# Binder mutations against a Shewanella DUF1488 protein

The target is the DUF1488 domain-containing protein from Shewanella sp. SNU WT4.

Target sequence: MAQANARYRACINSAKAAIGASMNQAIIFTDLQQWQAQLQVMVLPVQINGTTLDCHIGLGYLLAGQAMTQDVELINAAFDAKRFDIEDELEQIIEALGGEIDAPICLE

Starting minibinder: NLEGMSIRELAELLIRLIRQFQRARDKDTFIAIAKQIRRVLRALMYKVQAEGGSAEAEERIFATKRYVHERMFRMMNQ

Predicted structure:
């Protein structure tokens, strides 16, 4: 988890990973997530102040505390079980970044 | 303190928040209430799952989430 946390902050490719502290951003979490097996991530489109940005949710994050699998139905179930936790973490990151995000946000 | 609330108390709070959400007229209020609803839905899901799960209760939670998402989408894209 510590390595995943460090990588998740570094996954944002923008040089502006500074804390922007906007606590009232219009964040719409879609239900249009898609598993991307080649990248080993669930891709979740999120609308932030009218602009859509893809968030990447790593398989290691999804299956933390569970047996490793490549079964898409189990991966989708893990995503749905953690959906509200995923959204809460993404909201905290997005609000800390201040709303100008030009790179994917990654949870590992 | 949502962790200390029962499922019934969380559901009653959710109903009040949804009514406030439906009455909101400005974007800042709308966004703030939507954030509160998400936190209550998260707490509800935790409580439902801690009590052994319920497909019916979980579907109602997801349906409420979809409702809030659709209202937010319309507000932001009008």
């Amino acid at each position: 988890m510590a390595q995943a946390n460090a990588r998740y902050r570094a996954c944002i490719n923008s040089a502006k990973a500074a804390i922007g502290a906007s606590m009232n951003q219009a964040i719409i979490f879609t239900d249009l997530q898609q598993w991307q097996a080649q990248l080993q991530v669930m891709v979740l489109p999120v609308q932030i102040n009218g602009t859509t940005l893809d968030c990447h949710i790593g398989l290691g994050y999804l299956l933390a505390g569970q047996a490793m699998t490549q079964d898409v139905e189990l991966i989708n179930a893990a995503f749905d079980a953690k959906r509200f936790d995923i959204e809460d973490e993404l909201e905290q990151i997005i609000e800390a970044l201040g709303g100008e995000i030009d790179a994917p946000i990654c949870l590992e | 303190n949502l962790e200390g609330m029962s499922i019934r108390e969380l559901a009653e709070l959710l109903i009040r928040l949804i009514r406030q959400f439906q009455r909101a007229r400005d974007k800042d209020t709308f966004i703030a209430i939507a954030k509160q609803i998400r936190r209550v839905l998260r707490a509800l899901m935790y409580k439902v799952q801690a009590e052994g799960g319920s497909a019916e209760a979980e579907e109602r939670i997801f349906a409420t989430k979809r409702y809030v998402h659709e209202r937010m989408f319309r507000m932001m894209n009008q």

Nothing here was measured in a laboratory: all structures and binding effects are computational predictions.

## Step 1: L41M

The binder's L41, on helix 2, rests against the target's F84. The L41M variant's predicted grip on the target is about as tight as before. Methionine keeps the F84 contact, probably because it offers a hydrophobic side chain of similar size. The binder's H69 also gains contact with the target's F29, including a backbone hydrogen bond, without evident benefit. The starting design stays.

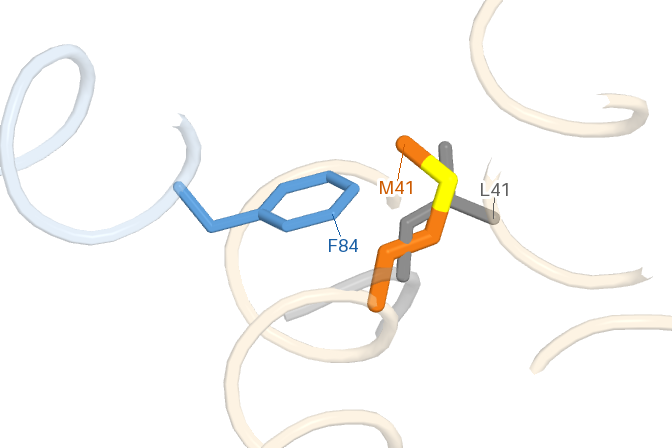
L41M beside the target's F84, with the old side chain gray, the new one orange and target residues blue. Dashes in these pictures mark polar contacts in a single prediction; the description keeps to bonds found in a majority of the models.

## Step 2: A32V

The binder's A32, also on helix 2, only grazes N24 in a target loop. In this model, A32V appears to leave the binder no better or worse at binding. Valine is just as marginal to N24, so its extra bulk seems to find little to touch. Alanine is kept.

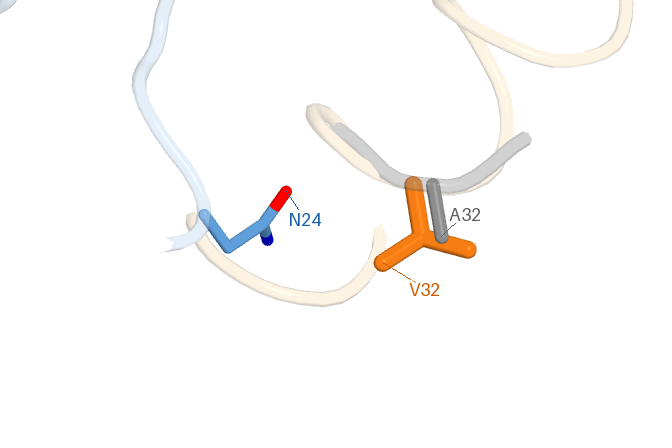
A32V and the target's N24.

## Step 3: R42W

R42, on binder helix 2, lies against the target's F84 and D88 and forms a salt bridge with D85. It seems from the prediction that R42W is unfavorable to binding. The variant cannot be placed reliably on the target, so its contacts are unknown. A likely cause is that tryptophan brings no positive charge to this acidic stretch of helix. Arginine stays.

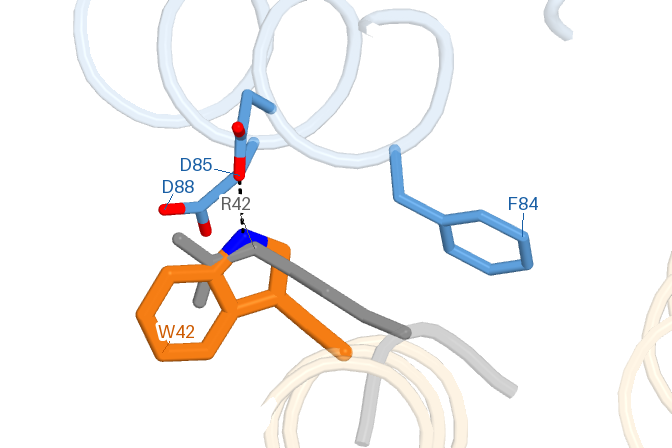
R42W with the target's F84, D85 and D88.

## Step 4: L41A

This mutation shortens the binder leucine that touches the target's F84. Predicted binding after L41A is reduced, and no dependable bound arrangement emerges. Since methionine is tolerated here, the inference is that alanine is too small to cover the aromatic ring. The mutation is dropped.

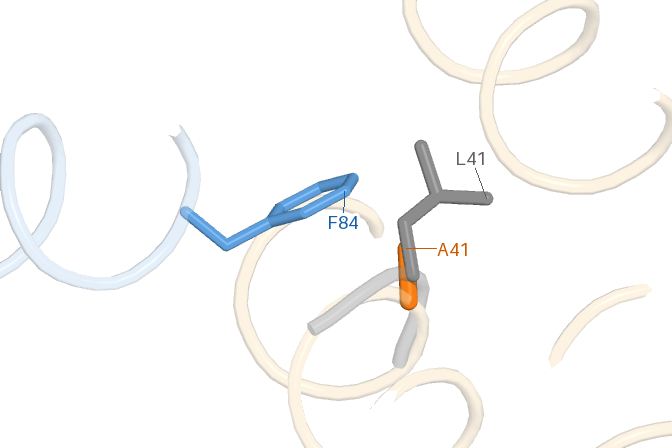
L41A and the target's F84.

## Step 5: D28N

The binder's D28, on helix 2, makes a hydrogen bond to the target's N24. The computed change in binding for D28N is essentially none. Asparagine holds no lasting contact with the target, which suggests that neither the hydrogen bond nor the negative charge contributes much. D28 remains.

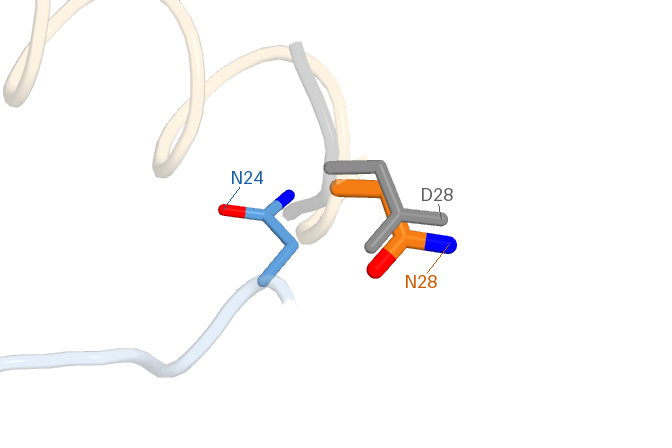
D28N and the target's N24.

## Step 6: L41G

Glycine removes the binder side chain at position 41, where leucine meets the target's F84. With L41G in place, the binder is predicted to bind worse. As with alanine, its position on the target becomes uncertain. Lost hydrophobic cover over F84 would explain both results, and glycine may also loosen the helix. Leucine is retained.

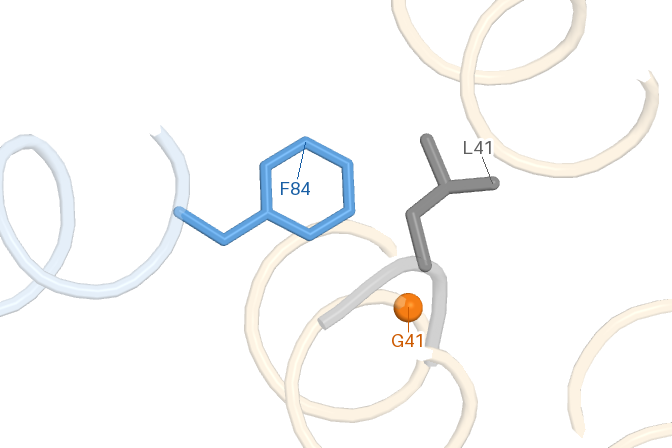
L41G and the target's F84.

## Step 7: Y46I

Y46, on binder helix 2, leans on the target's D85 and forms a hydrogen bond with it. The Y46I variant's modelled grip is no tighter or looser than before. Isoleucine cannot make that bond and scarcely reaches D85, while the binder's I31 loses touch with the target's Q25. Tyrosine's contacts apparently bring little net benefit, but the mutation offers no gain and is set aside.

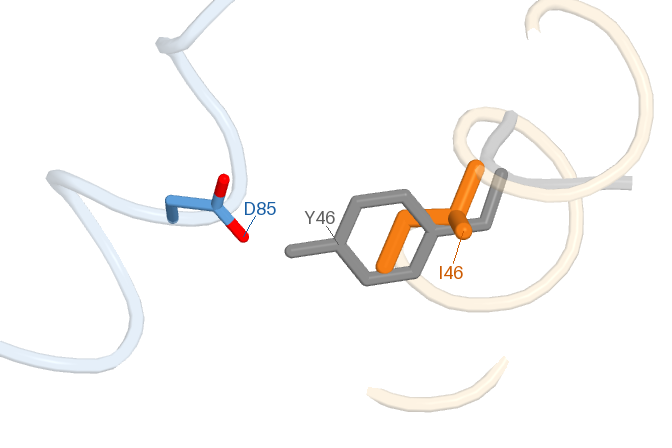
Y46I and the target's D85.

## Step 8: D28H

Histidine replaces the binder aspartate that is hydrogen-bonded to the target's N24. In this model, D28H appears to leave binding where it was. H28 lies against N24 and bonds to it through both side chain and backbone. Neither losing this contact with asparagine nor enriching it with histidine matters much, so the position looks peripheral. Aspartate stays.

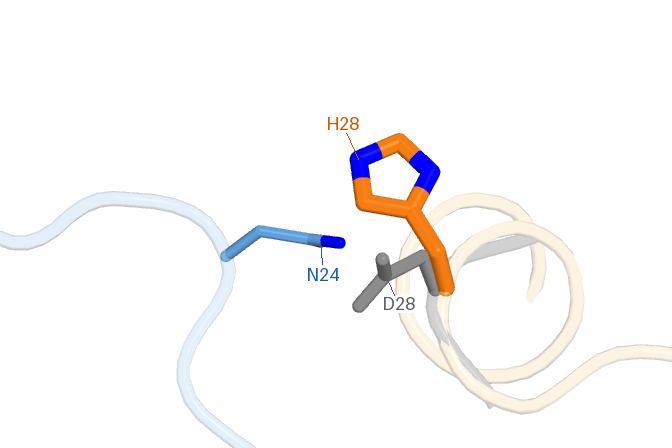
D28H and the target's N24.

## Step 9: R42F

Phenylalanine takes the place of the binder arginine that touches the target's F84 and D88 and pairs with D85. It seems that R42F is strongly unfavorable to predicted binding. The model finds no trustworthy placement for the variant. An aromatic ring might look like a good partner for F84, but, like tryptophan, it probably cannot make up for the lost charge beside the aspartates. R42 is kept.

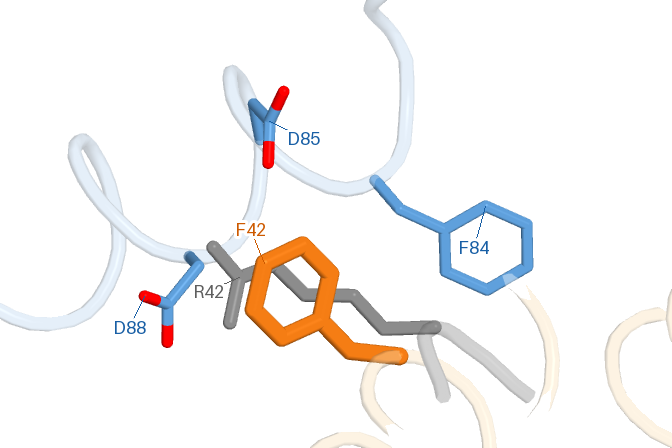
R42F with the target's F84, D85 and D88.

## Step 10: R38W

R38, on binder helix 2, lies against the target's strand residue F29 and forms a salt bridge with E91. Computed binding after R38W is reduced. The bound geometry is too uncertain to read contacts from. Arginine can offer its hydrocarbon stem to a ring and its charged tip to a glutamate; tryptophan may suffer from lacking the charge, from its bulk, or both. The mutation is not kept.

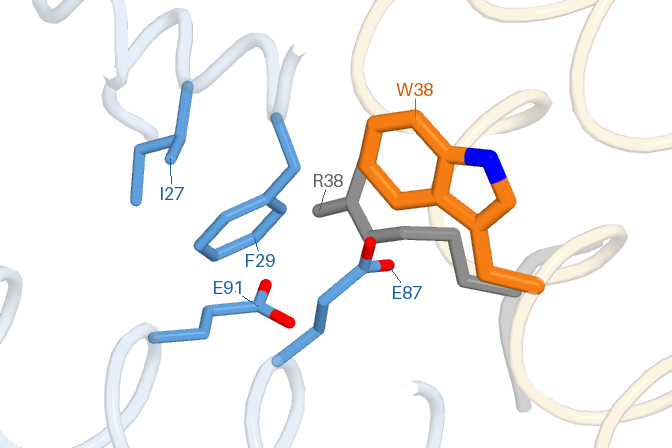
R38W with the target's I27, F29, E87 and E91.

## Step 11: K35R

The binder's K35, on helix 2, hydrogen-bonds to the backbone of the target's M23, touches E91 and forms a salt bridge with E95. For K35R, the prediction shows no real change in binding. Arginine bonds to N24 instead of M23, still touches E91, and makes salt bridges with both glutamates. Either long, positive side chain seems to serve, and lysine stays.

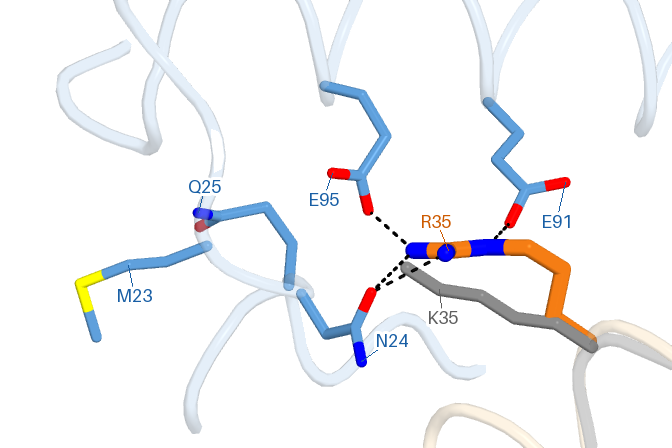
K35R with the target's M23, N24, Q25, E91 and E95.

## Step 12: Y46H

Histidine replaces the binder tyrosine that rests on the target's D85 and bonds to it. With Y46H in place, the binder is predicted to bind far better. H46 keeps the hydrogen bond but no longer presses against D85. On binder helix 3, F62 gains contact with the target's D80, and K65 gains a hydrogen bond to the backbone of the target's F29.

A smaller ring that still bonds to D85 may let the binder settle more closely. That would fit isoleucine, which is smaller but cannot bond, giving no gain, although the contacts do not fully explain so large an effect. The Y46H variant becomes the best design so far.

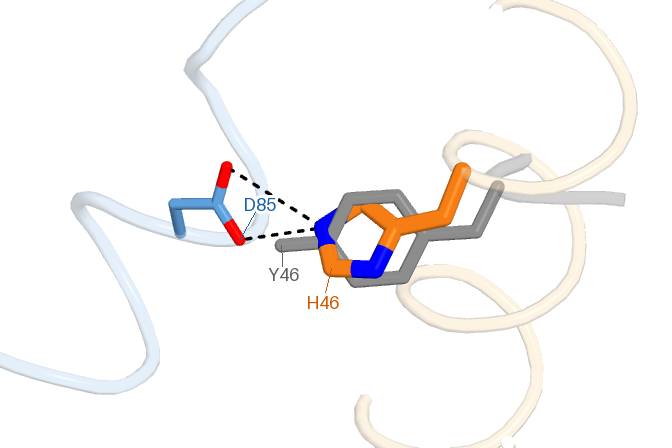
Y46H and the target's D85.

## Step 13: Q49D

In the best design so far, Q49 on binder helix 2 hydrogen-bonds to the backbone of the target's A81. The Q49D variant's predicted grip is looser than before. Aspartate makes no persistent contact, and the binder's I31 slips away from the target's Q25. The shorter side chain probably cannot replace the bond, and its negative charge is likely unwelcome near an acidic helix. Glutamine is retained.

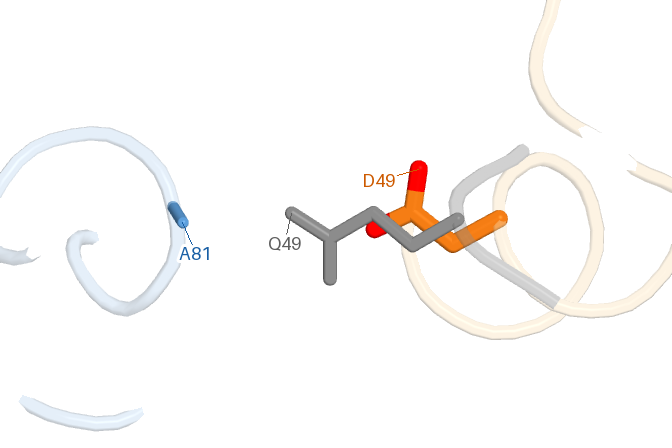
Q49D and the target's A81.

## Step 14: H69N

H69, on binder helix 3, sits against the target's strand residue I28. In this model, H69N appears to leave the binder better at binding. Asparagine keeps the I28 contact and adds a hydrogen bond to the backbone of the target's F29, while the binder's F73 now reaches I28 too.

A compact amide suits an exposed strand backbone and may let the helix approach more closely. The bond alone may not be the explanation, since histidine makes one in the L41M variant without a gain. H69N joins Y46H in the best design so far.

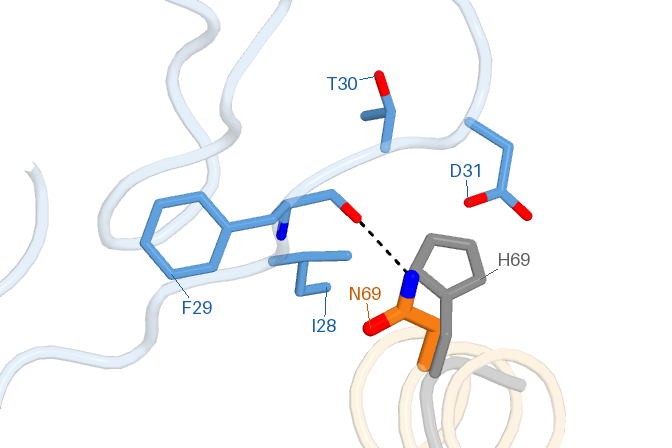
H69N with the target's I28, F29, T30 and D31.

## Step 15: R42I

The binder's R42 now lies along the target's F84, D85 and D88, still forming its salt bridge with D85. It seems that R42I, when placed in the best design so far, is strongly unfavorable to predicted binding. Isoleucine touches F84 and D88 but loses D85. The binder's Q49 also loses its bond to the target's A81, and closer contact between binder R38 and target E91 does not compensate.

Every hydrophobic replacement tried here fares worse, which points to the charge and reach of arginine as what matters. R42 stays.

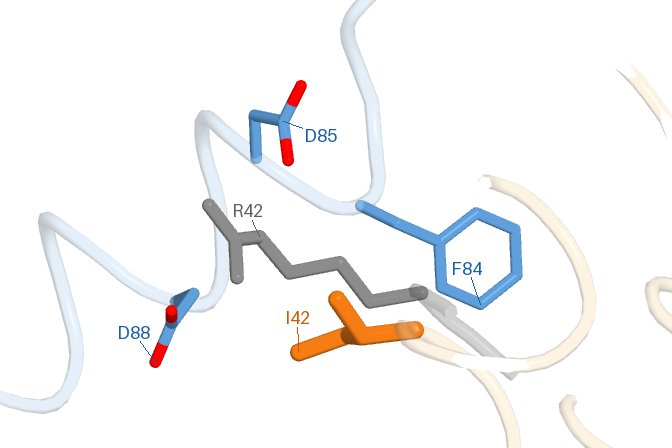
R42I with the target's F84, D85 and D88.

## Step 16: I61L

I61, on binder helix 3, is another of the side chains around the target's F84. Modelled binding after I61L is about unchanged. Leucine preserves that contact, so the exact branching seems unimportant. The binder's R42 gains a salt bridge with the target's D88, and K65 comes to rest against the target's E87, with no clear benefit. Isoleucine is kept.

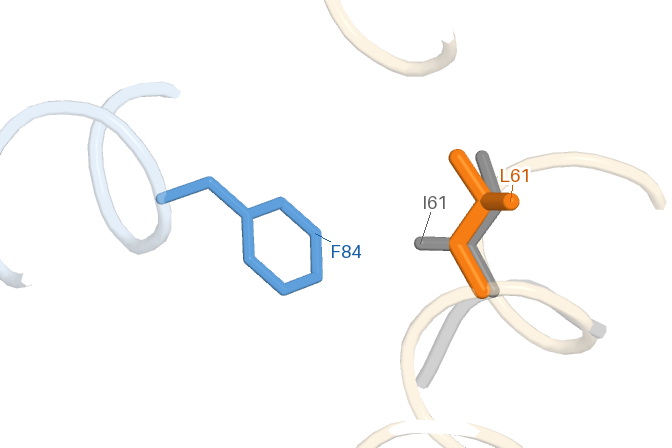
I61L and the target's F84.

## Step 17: F62L

The binder's F62, on helix 3, spans the target's D80, R83 and F84. The computed effect of F62L on binding is negligible. Leucine touches only F84, and the binder's Q49 loses its bond to the target's A81. Covering F84 is probably this position's main job. The result also hints that the harm from Q49D involves more than a lost hydrogen bond. F62 remains.

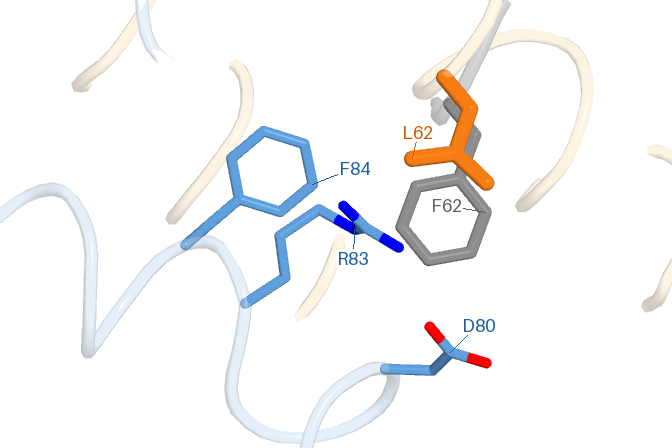
F62L with the target's D80, R83 and F84.

## Step 18: A32P

Proline replaces the binder alanine that just brushes the target's N24. With A32P in place, the binder is predicted to bind about the same. P32 remains on the fringe of N24. Proline often disrupts helices, but may be tolerated here because the position lies near the start of helix 2. Alanine stays.

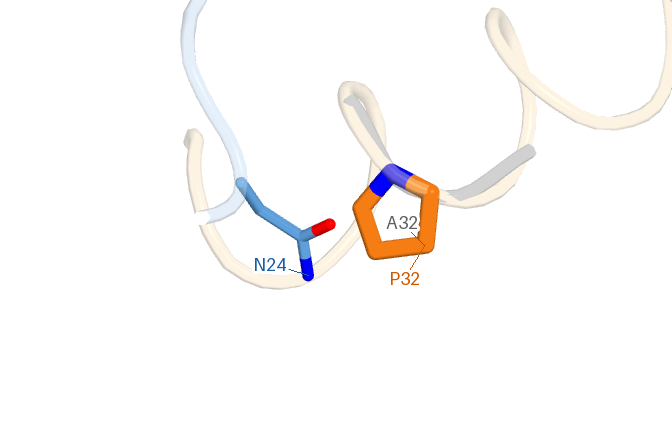
A32P and the target's N24.

## Step 19: R39P

In the best design so far, R39 on binder helix 2 forms a salt bridge with the target's E91. The R39P variant's expected grip is looser than before. Proline has no stable target contact, and the binder's K35 no longer rests on E91, although K65 moves against the target's E87. The lost charge and a proline in mid-helix could both be responsible, and this step cannot separate them. Arginine is kept.

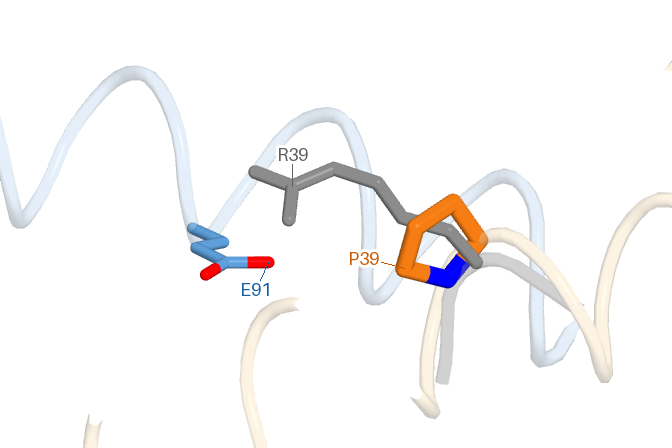
R39P and the target's E91.

## The final design

The best design overall carries Y46H and H69N and is predicted to bind far better than the start, with a confidently modelled interface.

Final sequence: NLEGMSIRELAELLIRLIRQFQRARDKDTFIAIAKQIRRVLRALMHKVQAEGGSAEAEERIFATKRYVNERMFRMMNQ

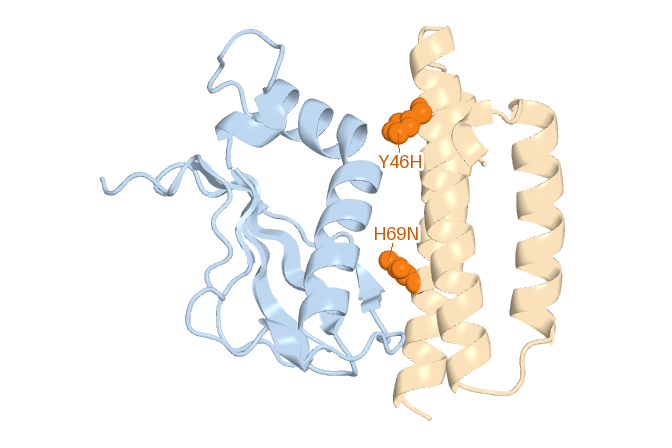
The final complex, with the target pale blue, the binder pale orange and the side chains that differ from the start as orange spheres.

## What this target wants from a binder

The predictions favor a hydrophobic pocket around the target's F84, lined by the binder's L41, M45, I61 and F62 and the stems of R42 and K65. Methionine at 41 and leucine at 61 or 62 are tolerated, whereas alanine or glycine at 41 is not.

Around that pocket, they favor long, positive side chains facing the target's acidic helix. Binder R42 pairs with D85, R38 and R39 with E91, and K35, which can also be arginine, with E95. K65 pairs with the target's E87 and D31, though it is untested by mutation, as is M45.

The predicted gains come from compact polar residues: histidine at 46, bonded to the target's D85, and asparagine at 69, bonded to the target's F29 backbone. Nearby, the binder's M72, F73 and M76 provide hydrophobic cover for the target's A26 and I28. Binder positions 28 and 32 appear to matter little.

The models argue against hydrophobic replacements for R42, tryptophan at 38, aspartate at 49 and proline at 39. They also show that added contacts alone need not improve predicted binding.